Client: The target is a sigma factor-like helix-turn-helix DNA-binding protein from Bacillota.

Target sequence: MEETVQIGLLYEVYGFMLTETQRALCEAYYYDDLSLSEIAEWRKISKQAVSIQLSRAVEKMNLFESHLGLLETEQCAKETLPLLAHAVESLPEEEALPARRALKRLSASLSRTRDVKDTHLPHTPERER

Starting nanobody, numbered sequentially rather than by an antibody scheme: EVQVVESGGGLVQPGGSLRLSCAASGFTSSNYILTFGWYRQAPGNQHERVAIIYSGGDTYYPDSVKGRFTISRDNAKNTGYLQMNSLKSEDTAVYYCAARIRRNLRQDYWGQGTQVTVSS

Predicted structure:
């Protein structure tokens, strides 16, 4: 797995638990594609300090995931819920209806992290794909 | 659905000023705008980043506009602003706003753009 992709997934789940400074650095580096040099110049600190602060933010998010497993749970749900929804479609309607309601309820409870789409953007500003 | 709309573009003489607005709408109270960004594209060129404001209020500008452009935000109105002063002919471009929100961090929501023309 690409490490940058994994960090993006952690940030979607745990970024709100970081300080505002940590969030700005993570977004500048991982989402806005600023180099360590550009961030260092912007923040008026060394490139090494930027790298250390980013590493500490990632370490903090990994610690949260090690205890909470929210990313793993979301990934499991993303893989399994469509399979269950498909299986439900082959049931008689009287059995399918309560199953669809249960799936809808479960999906809703997990939806705070479900709106993940491709994060790779072309080099030009564009409409969402 | 989240929508982003730019406004405030127009024709201005060199040395003049314009203020662009970026109104974001279509989300619930659980959605927060984390980042507003302004980008521009002149004919024949690639898109260029001109300003970013993060949720904590930190701002970033490339050297080409530093000191002349100021980005700001009004969180109560879910609106970002770009104040452009001391405009030059090379600032002529279509300006796009992008918003990044908490519930969809993996992609930005873009407006359709607003034309800024600097010409005497």
């Amino acid at each position: 797995m690409e490490e940058t992709v994994q960090i993006g997934l952690l940030y979607e789940v745990y970024g709100f638990m970081l300080t505002e400074t940590q969030r700005a650095l993570c977004e500048a580096y991982y989402y806005d594609d600023l180099s360590l040099s550009e961030i260092a110049e912007w923040r008026k600190i060394s490139k090494q300090a930027v790298s250390i602060q980013l590493s500490r933010a990632v370490e903090k998010m990994n610690l949260f995931e090690s205890h909470l497993g929210l990313l793993e749970t979301e990934q499991c749900a993303k893989e399994t819920l469509p399979l269950l929804a498909h299986a439900v479609e082959s049931l008689p309607e009287e059995e399918a209806l309560p199953a669809r309601r249960a799936l809808k309820r479960l999906s809703a409870s997990l939806s705070r992290t479900r709106d993940v789409k491709d994060t790779h953007l072309p080099h030009t500003p564009e409409r969402e794909r | 659905e989240v929508q982003v709309v730019e406004s405030g573009g127009g024709l201005v003489q060199p040395g003049g000023s314009l203020r662009l607005s970026c109104a974001a709408s279509g989300f619930t109270s659980s959605n927060y705008i984390l980042t507003f960004g302004w980008y521009r594209q002149a004919p024949g060129n690639q898109h260029e980043r001109v300003a970013i404001i993060y949720s904590g209020g930190d701002t970033y500008y490339p050297d080409s506009v530093k000191g002349r452009f100021t980005i700001s935000r009004d969180n109560a109105k879910n609106t970002g602003y770009l104040q452009m002063n001391s405009l030059k002919s090379e600032d002529t471009a279509v300006y796009y706003c992008a918003a990044r929100i908490r519930r969809n961090l993996r992609q930005d929501y873009w407006g359709q753009g607003t034309q800024v023309t600097v010409s005497s």

Consultant: Every structure and binding outcome here is computed, not measured.

Client: Does T35N/G56D/T59Q/R106H compromise binding relative to the starting design?

Consultant: Yes, severely, and no reliable pose is predicted. Originally, binder Thr35 hydrogen-bonds to target Glu27, and Thr59 bonds through its backbone to target Trp42. In CDR3, Arg106 rests against target Val116 and Thr119 and bonds to the Lys117 backbone. These contacts may suffer, but no single mutation can be blamed.

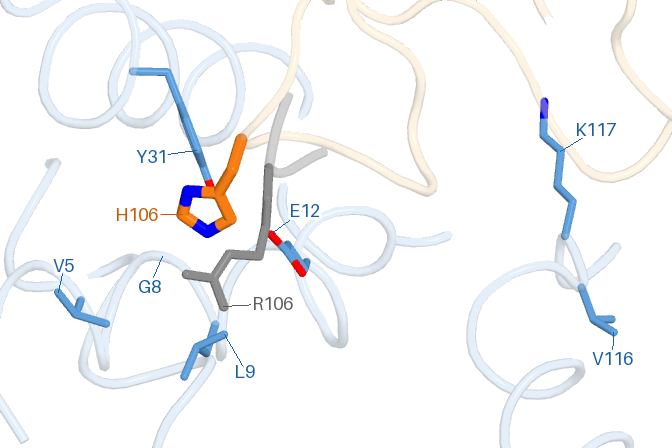
R106H near target Tyr31, Val116 and Lys117, with the old side chain gray, the new one orange and target residues blue. Throughout, dashed lines are the polar contacts of just the one model drawn; the description keeps to bonds found in a majority of the models.

Client: Should Y54W/G56R/R103W/R106N be avoided?

Consultant: Yes, predicted binding drops sharply. In CDR2, Tyr54 lies against target Ala24, Glu27, Ala28 and Trp42 and hydrogen-bonds to Asp32. Tryptophan may be too large for that site, though the mutant also loses Arg106 and cannot be placed with confidence.

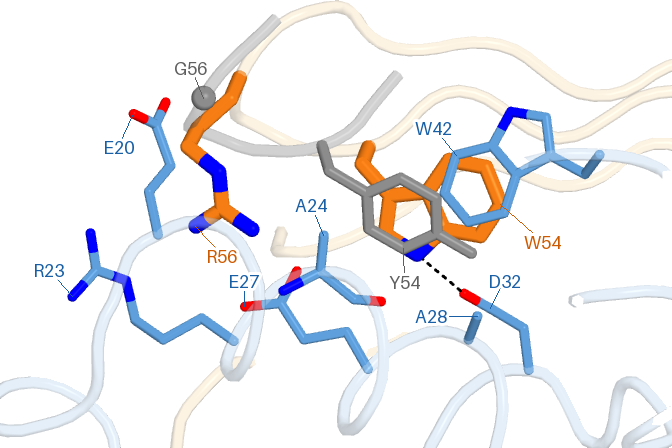
Y54W/G56R with target Glu20, Glu27, Asp32 and Trp42.

Client: Can Y54T/R102K/R106Y/Y109L out-bind the working design, still our starting sequence?

Consultant: No, it is predicted to fall far short, with no dependable pose. Binder Arg102 only grazes target Phe16 and Tyr109 has no lasting contact, so losing the Tyr54 ring or Arg106 seems the likelier cause.

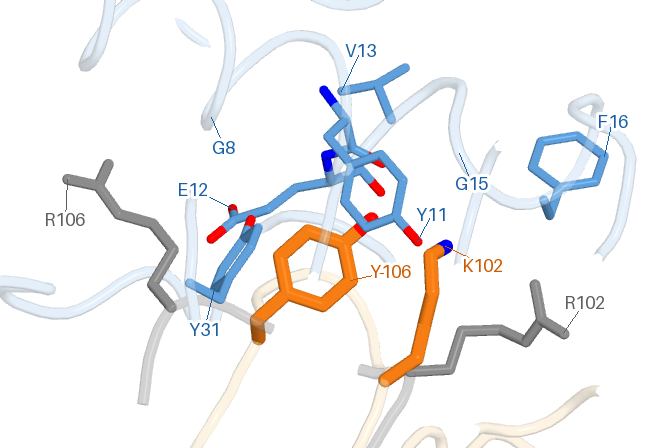
R102K/R106Y overlaid on the earlier pose, near target Glu12, Phe16 and Tyr31.

Client: Suppose G56A/R106F were present. Would the nanobody become a poorer binder?

Consultant: Yes, a far poorer one in the model, and its placement is uncertain. Alanine adds just a methyl group near target Glu20, whereas phenylalanine removes the charge and hydrogen-bond donors of the binder's Arg106 side chain, plausibly the greater loss on this acidic surface.

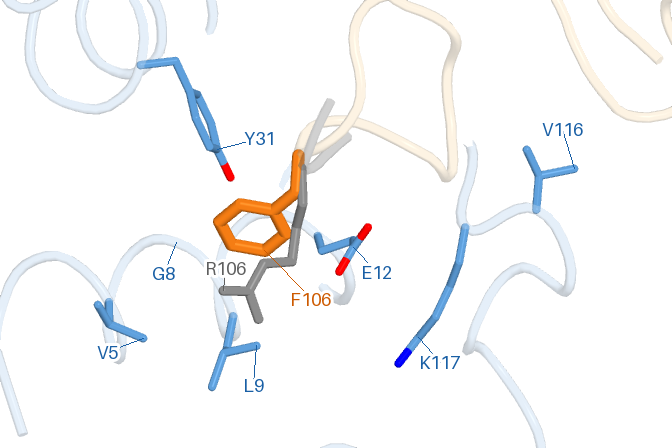
R106F with target Glu12, Tyr31, Val116 and Lys117.

Client: In the computational model, does F36M/Y54F/D58S/L105A tighten or loosen the complex?

Consultant: Neither; predicted binding is about the same, in a different pose. Binder Phe54 keeps tyrosine's packing partners without its hydrogen bond. Position 58 trades a salt bridge with target Arg43 for contact with Ala24 and hydrogen bonds to Glu27. Shrinking binder Leu105 gives up packing against target Tyr11, Glu12 and Tyr31, while position 36 stays off the interface. Gains and losses may cancel, and the mutant is not kept.

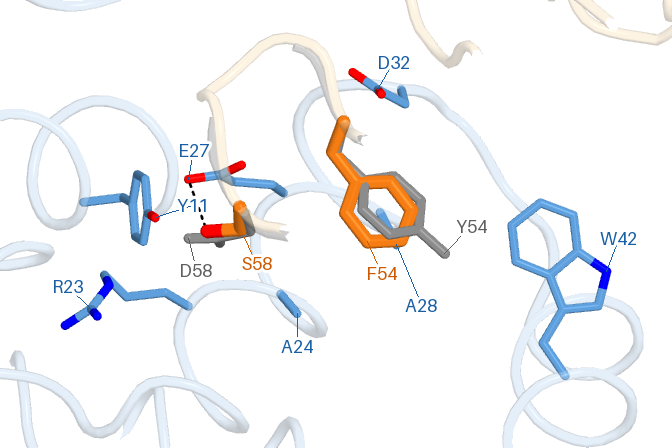
Y54F/D58S near target Ala24, Glu27 and Trp42, with the old binder overlaid on the new pose.

Client: True or false: compared with the working design, S55D/G56A changes binding very little.

Consultant: True, by prediction. In CDR2, two glancing contacts become closer: Asp55 forms a salt bridge with target Arg23, and Ala56 meets target Glu20. They bring no clear gain, so the working design stands. Still, tolerance of Ala56 here points to R106F as the problem in G56A/R106F.

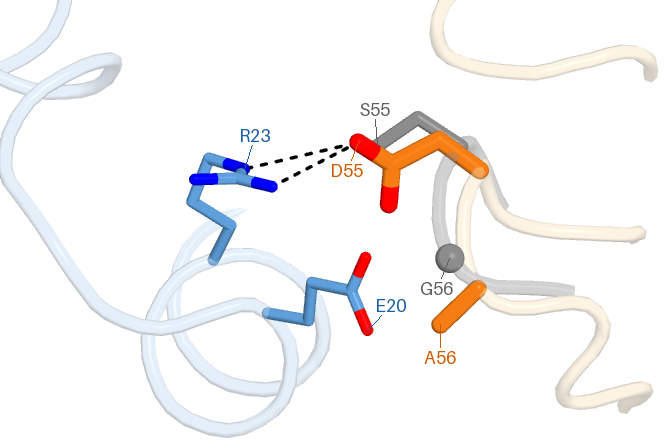
S55D/G56A with target Glu20 and Arg23.

Client: Does G56K/T59F/Y60M/N104Y compromise binding?

Consultant: Yes, predicted binding falls steeply, leaving no trustworthy pose. In CDR2, Tyr60 normally leans on target Leu34 and Trp42, beside the backbone bond from Thr59. Flexible methionine may replace that flat ring poorly, but the other mutations could also contribute.

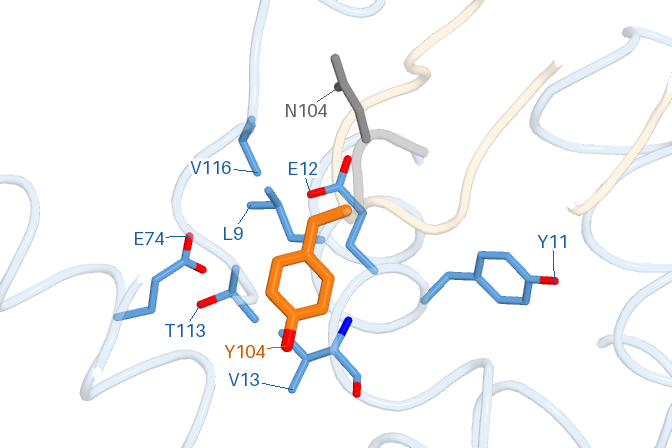
N104Y overlaid on the earlier pose, near target Tyr11, Glu12 and Val116.

Client: Should I52W/Q107Y be avoided?

Consultant: Yes, expected binding is much weaker. Binder Ile52 sits against target Asp32, and binder Gln107 against target Lys117. Large aromatic rings might crowd either spot, although without a credible pose that remains a guess.

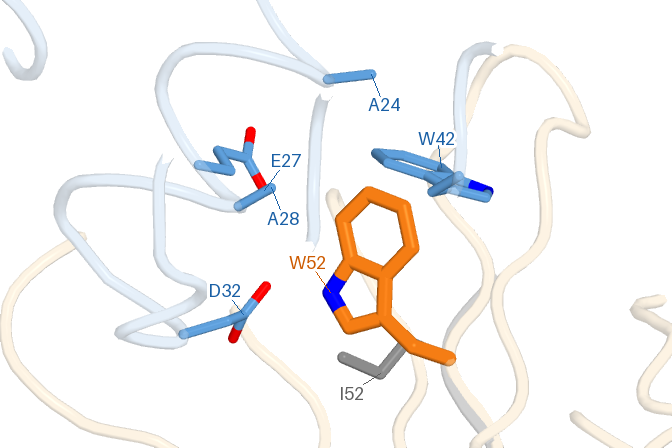
I52W overlaid on the earlier pose, near target Glu27, Asp32 and Trp42.

Client: Can N104D/L105F out-bind the working design?

Consultant: No, it is predicted to fall short. In CDR3, Phe105 touches target Tyr11, Glu12 and Tyr31 as leucine does, while Asp104 loses asparagine's faint contact with target Asp115 and Lys117. The pose shifts, adding packing between binder Arg49 and target Asp32. These contacts do not clearly explain the decline.

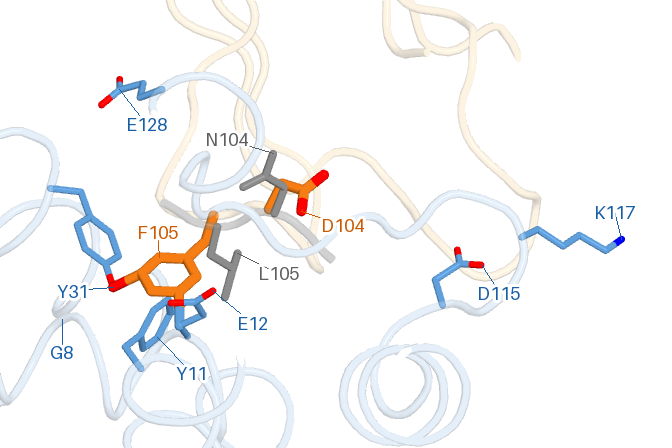
N104D/L105F with target Tyr11, Glu12, Tyr31 and Asp115.

Client: Suppose Y54I/R103T were present. Would this be a poorer binder?

Consultant: Yes, a much poorer one by prediction, with no settled pose. Binder Arg103 only brushes target Ser111, Arg112 and Asp115, so suspicion falls on position 54, where branched isoleucine may not reproduce the broad packing of a ring.

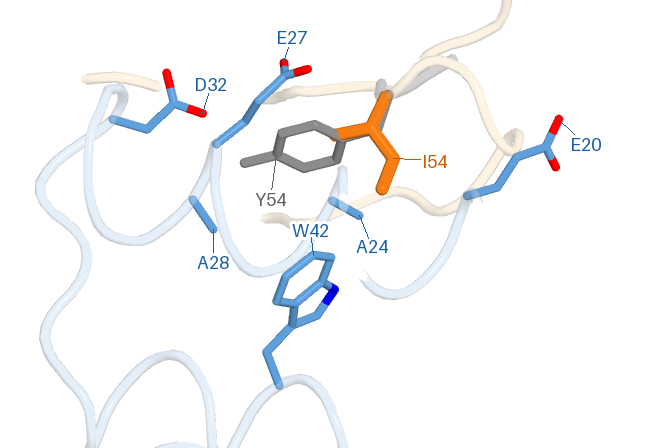
Y54I overlaid on the earlier pose, near target Ala24, Ala28 and Trp42.

Client: Does R100Y/N104E tighten or loosen the modelled complex?

Consultant: It loosens it greatly, and the predicted pose becomes unreliable. In CDR3, Arg100 forms salt bridges with target Glu27 and Asp32 and lies against Tyr31. Tyrosine cannot supply that positive charge, and binder Glu104 adds a negative one, probably a poor combination for an acidic site.

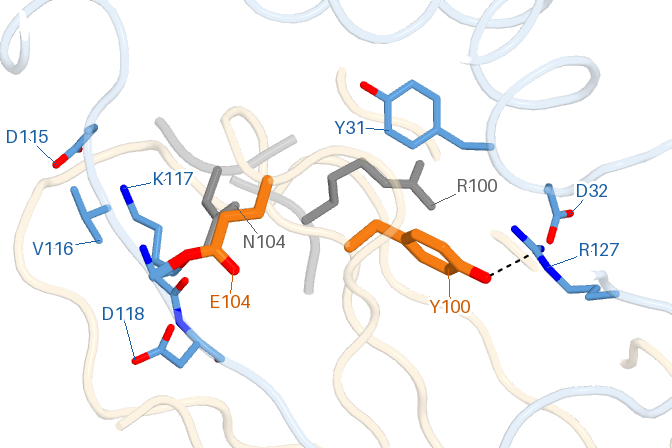
R100Y/N104E with target Tyr31, Asp32, Asp115 and Lys117.

Client: True or false: Y54W/G56P/R103D/Y109F changes binding very little.

Consultant: False; computed binding deteriorates badly, with no convincing pose. Tryptophan again replaces binder Tyr54 beside target Trp42. Proline could also distort CDR2, and the charge reversal at position 103 comes near target Asp115, so the causes cannot be separated.

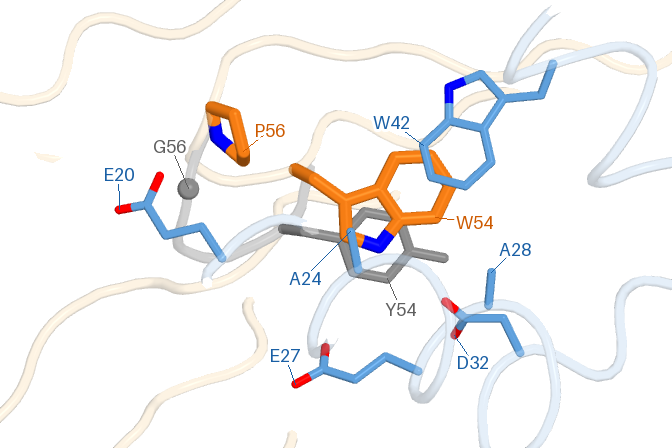
Y54W/G56P with target Glu20, Glu27, Asp32 and Trp42.

Client: Does Y54K/D58S/R100K/R103Q compromise binding?

Consultant: Yes, heavily in the model, which cannot place it reliably. The binder loses the Tyr54 ring and the Asp58 charge that pairs with target Arg43. Lys100 stays positive, but may not span target Glu27 and Asp32 as arginine's forked tip does.

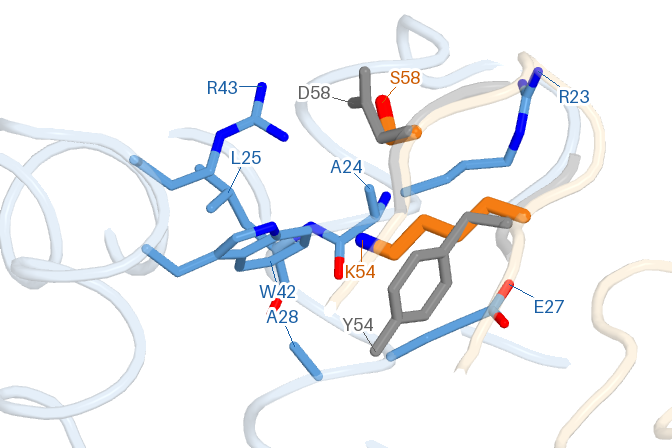
Y54K/D58S overlaid on the earlier pose, near target Glu27, Trp42 and Arg43.

Client: Should Y54F/R102W be avoided?

Consultant: No, it boosts predicted binding and becomes the working design. In a different pose, binder Phe54 lacks the hydrogen bond to target Asp32 but still packs against Glu27, Ala28 and Trp42. Where binder Arg102 hardly reaches the target, Trp102 hydrogen-bonds to target Glu12 and lies against it and Arg114. That added surface may explain the gain, though neither mutation appears alone.

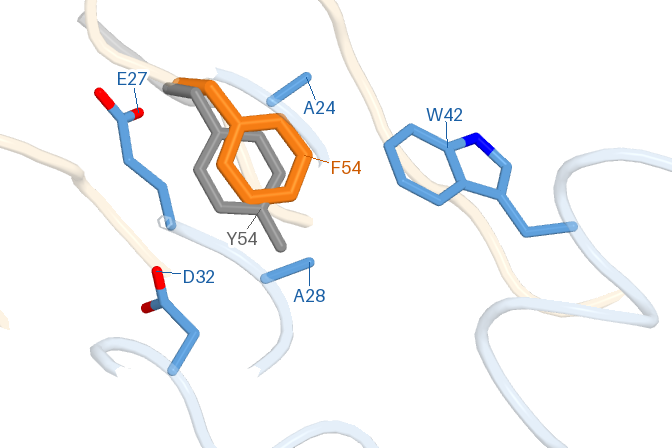
Y54F near target Glu27, Ala28 and Trp42, with the old binder overlaid on the new pose.

Client: Can Y32V/F54I out-bind this new working design?

Consultant: No, it is predicted to fall far short, without a secure pose. Binder Tyr32, in CDR1, has no persistent contact to lose. The likelier cost is removing the Phe54 ring from target Glu27, Ala28 and Trp42, echoing the earlier isoleucine mutant.

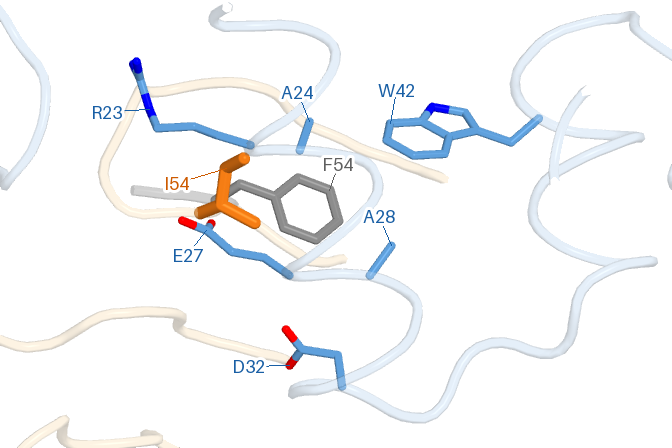
F54I overlaid on the earlier pose, near target Glu27, Ala28 and Trp42.

Client: Suppose Y32R/I52H were present. Would the nanobody become a poorer binder?

Consultant: No, a better one by prediction, and both mutations carry forward. Binder His52 keeps isoleucine's contact with target Asp32, adds a hydrogen bond to it and reaches target Leu34, so a compact polar ring seems to suit this spot. Binder Arg32 only skims target Arg114 and Val116. The pose also shifts, bringing binder Phe54 against target Asp32 and binder Trp102 against target Tyr11, so the credit may be shared.

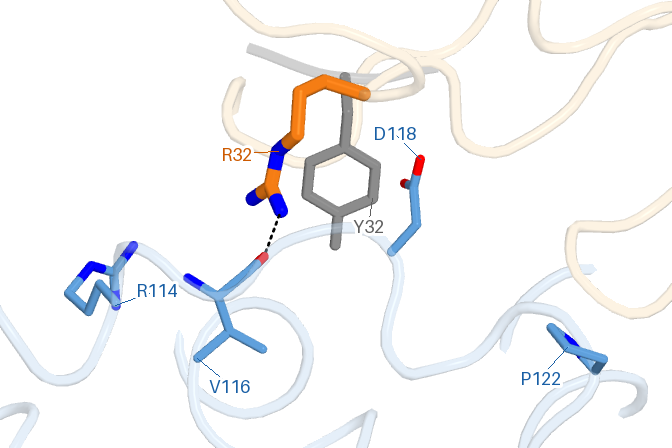
Y32R with target Arg114, Val116, Asp118 and Pro122.

Client: In the model, does R103K/N104L/L105G/D108A tighten or loosen the complex?

Consultant: It tightens the predicted complex and becomes the working design. Binder position 103 exchanges packing against target Glu12 for a salt bridge with Asp118, while staying near the like-charged Arg114. Binder Leu104 gains only a faint touch on target Glu12, Gly105 gives up leucine's contact with target Gly8, and Ala108 loses aspartate's slight contact with target Tyr31.

Unchanged binder residues gain too: Arg100 forms a salt bridge with target Asp33, and Arg106 settles against target Gly8 and Tyr31. Glycine's flexibility and the removal of a negative charge may help CDR3 fit.

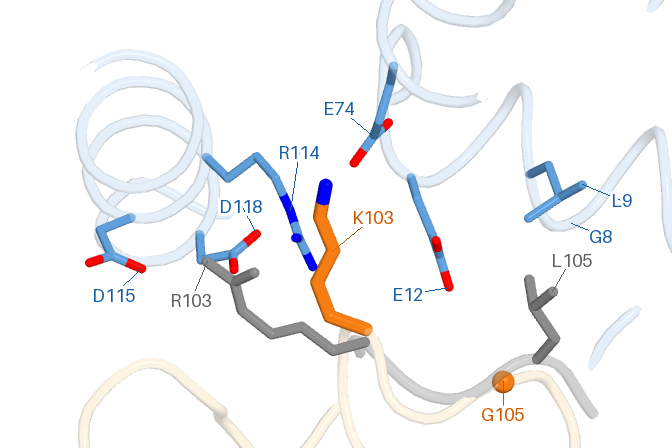
R103K/L105G with target Gly8, Glu12, Arg114 and Asp118.

Client: Which design comes out best overall?

Consultant: The one carrying Y32R/I52H/Y54F/R102W/R103K/N104L/L105G/D108A. It is predicted to bind far better than the start, with a confidently modelled interface.

Its sequence: EVQVVESGGGLVQPGGSLRLSCAASGFTSSNRILTFGWYRQAPGNQHERVAHIFSGGDTYYPDSVKGRFTISRDNAKNTGYLQMNSLKSEDTAVYYCAARIWKLGRQAYWGQGTQVTVSS

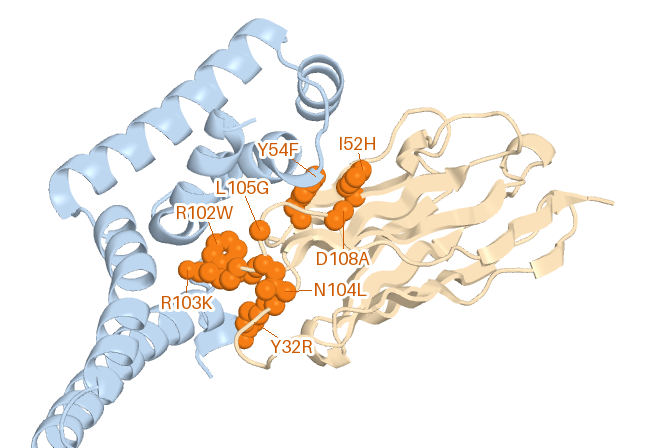
The final complex, with the target pale blue, the binder pale orange and side chains that differ from the start as orange spheres.

Client: What does this target want from a binder?

Consultant: The predictions favor positive charges and hydrogen-bond donors around target Asp32 and Asp33. Binder Arg100 pairs with both and Arg106 with Asp33, while Thr35 and His52 bond to Asp32. Framework Arg49 bonds to the backbone there and pairs with target Glu38.

They also favor aromatic packing: binder Phe54 and Tyr60 against target Trp42, supported by the bridge from binder Asp58 to target Arg43, and binder Trp102 against target Tyr11, Glu12 and Leu121. Nearby, target Asp118 takes polar contacts from binder Arg32, Trp102 and Lys103.

The predictions disfavor replacing binder Arg100 or Arg106, and every mutant with something other than tyrosine or phenylalanine at position 54 fares far worse, as does the one with tryptophan at 52. Since these mutations all come in combinations, each preference is an inference, but the pattern favors keeping those arginines and a six-membered ring at 54 while adding contacts around them.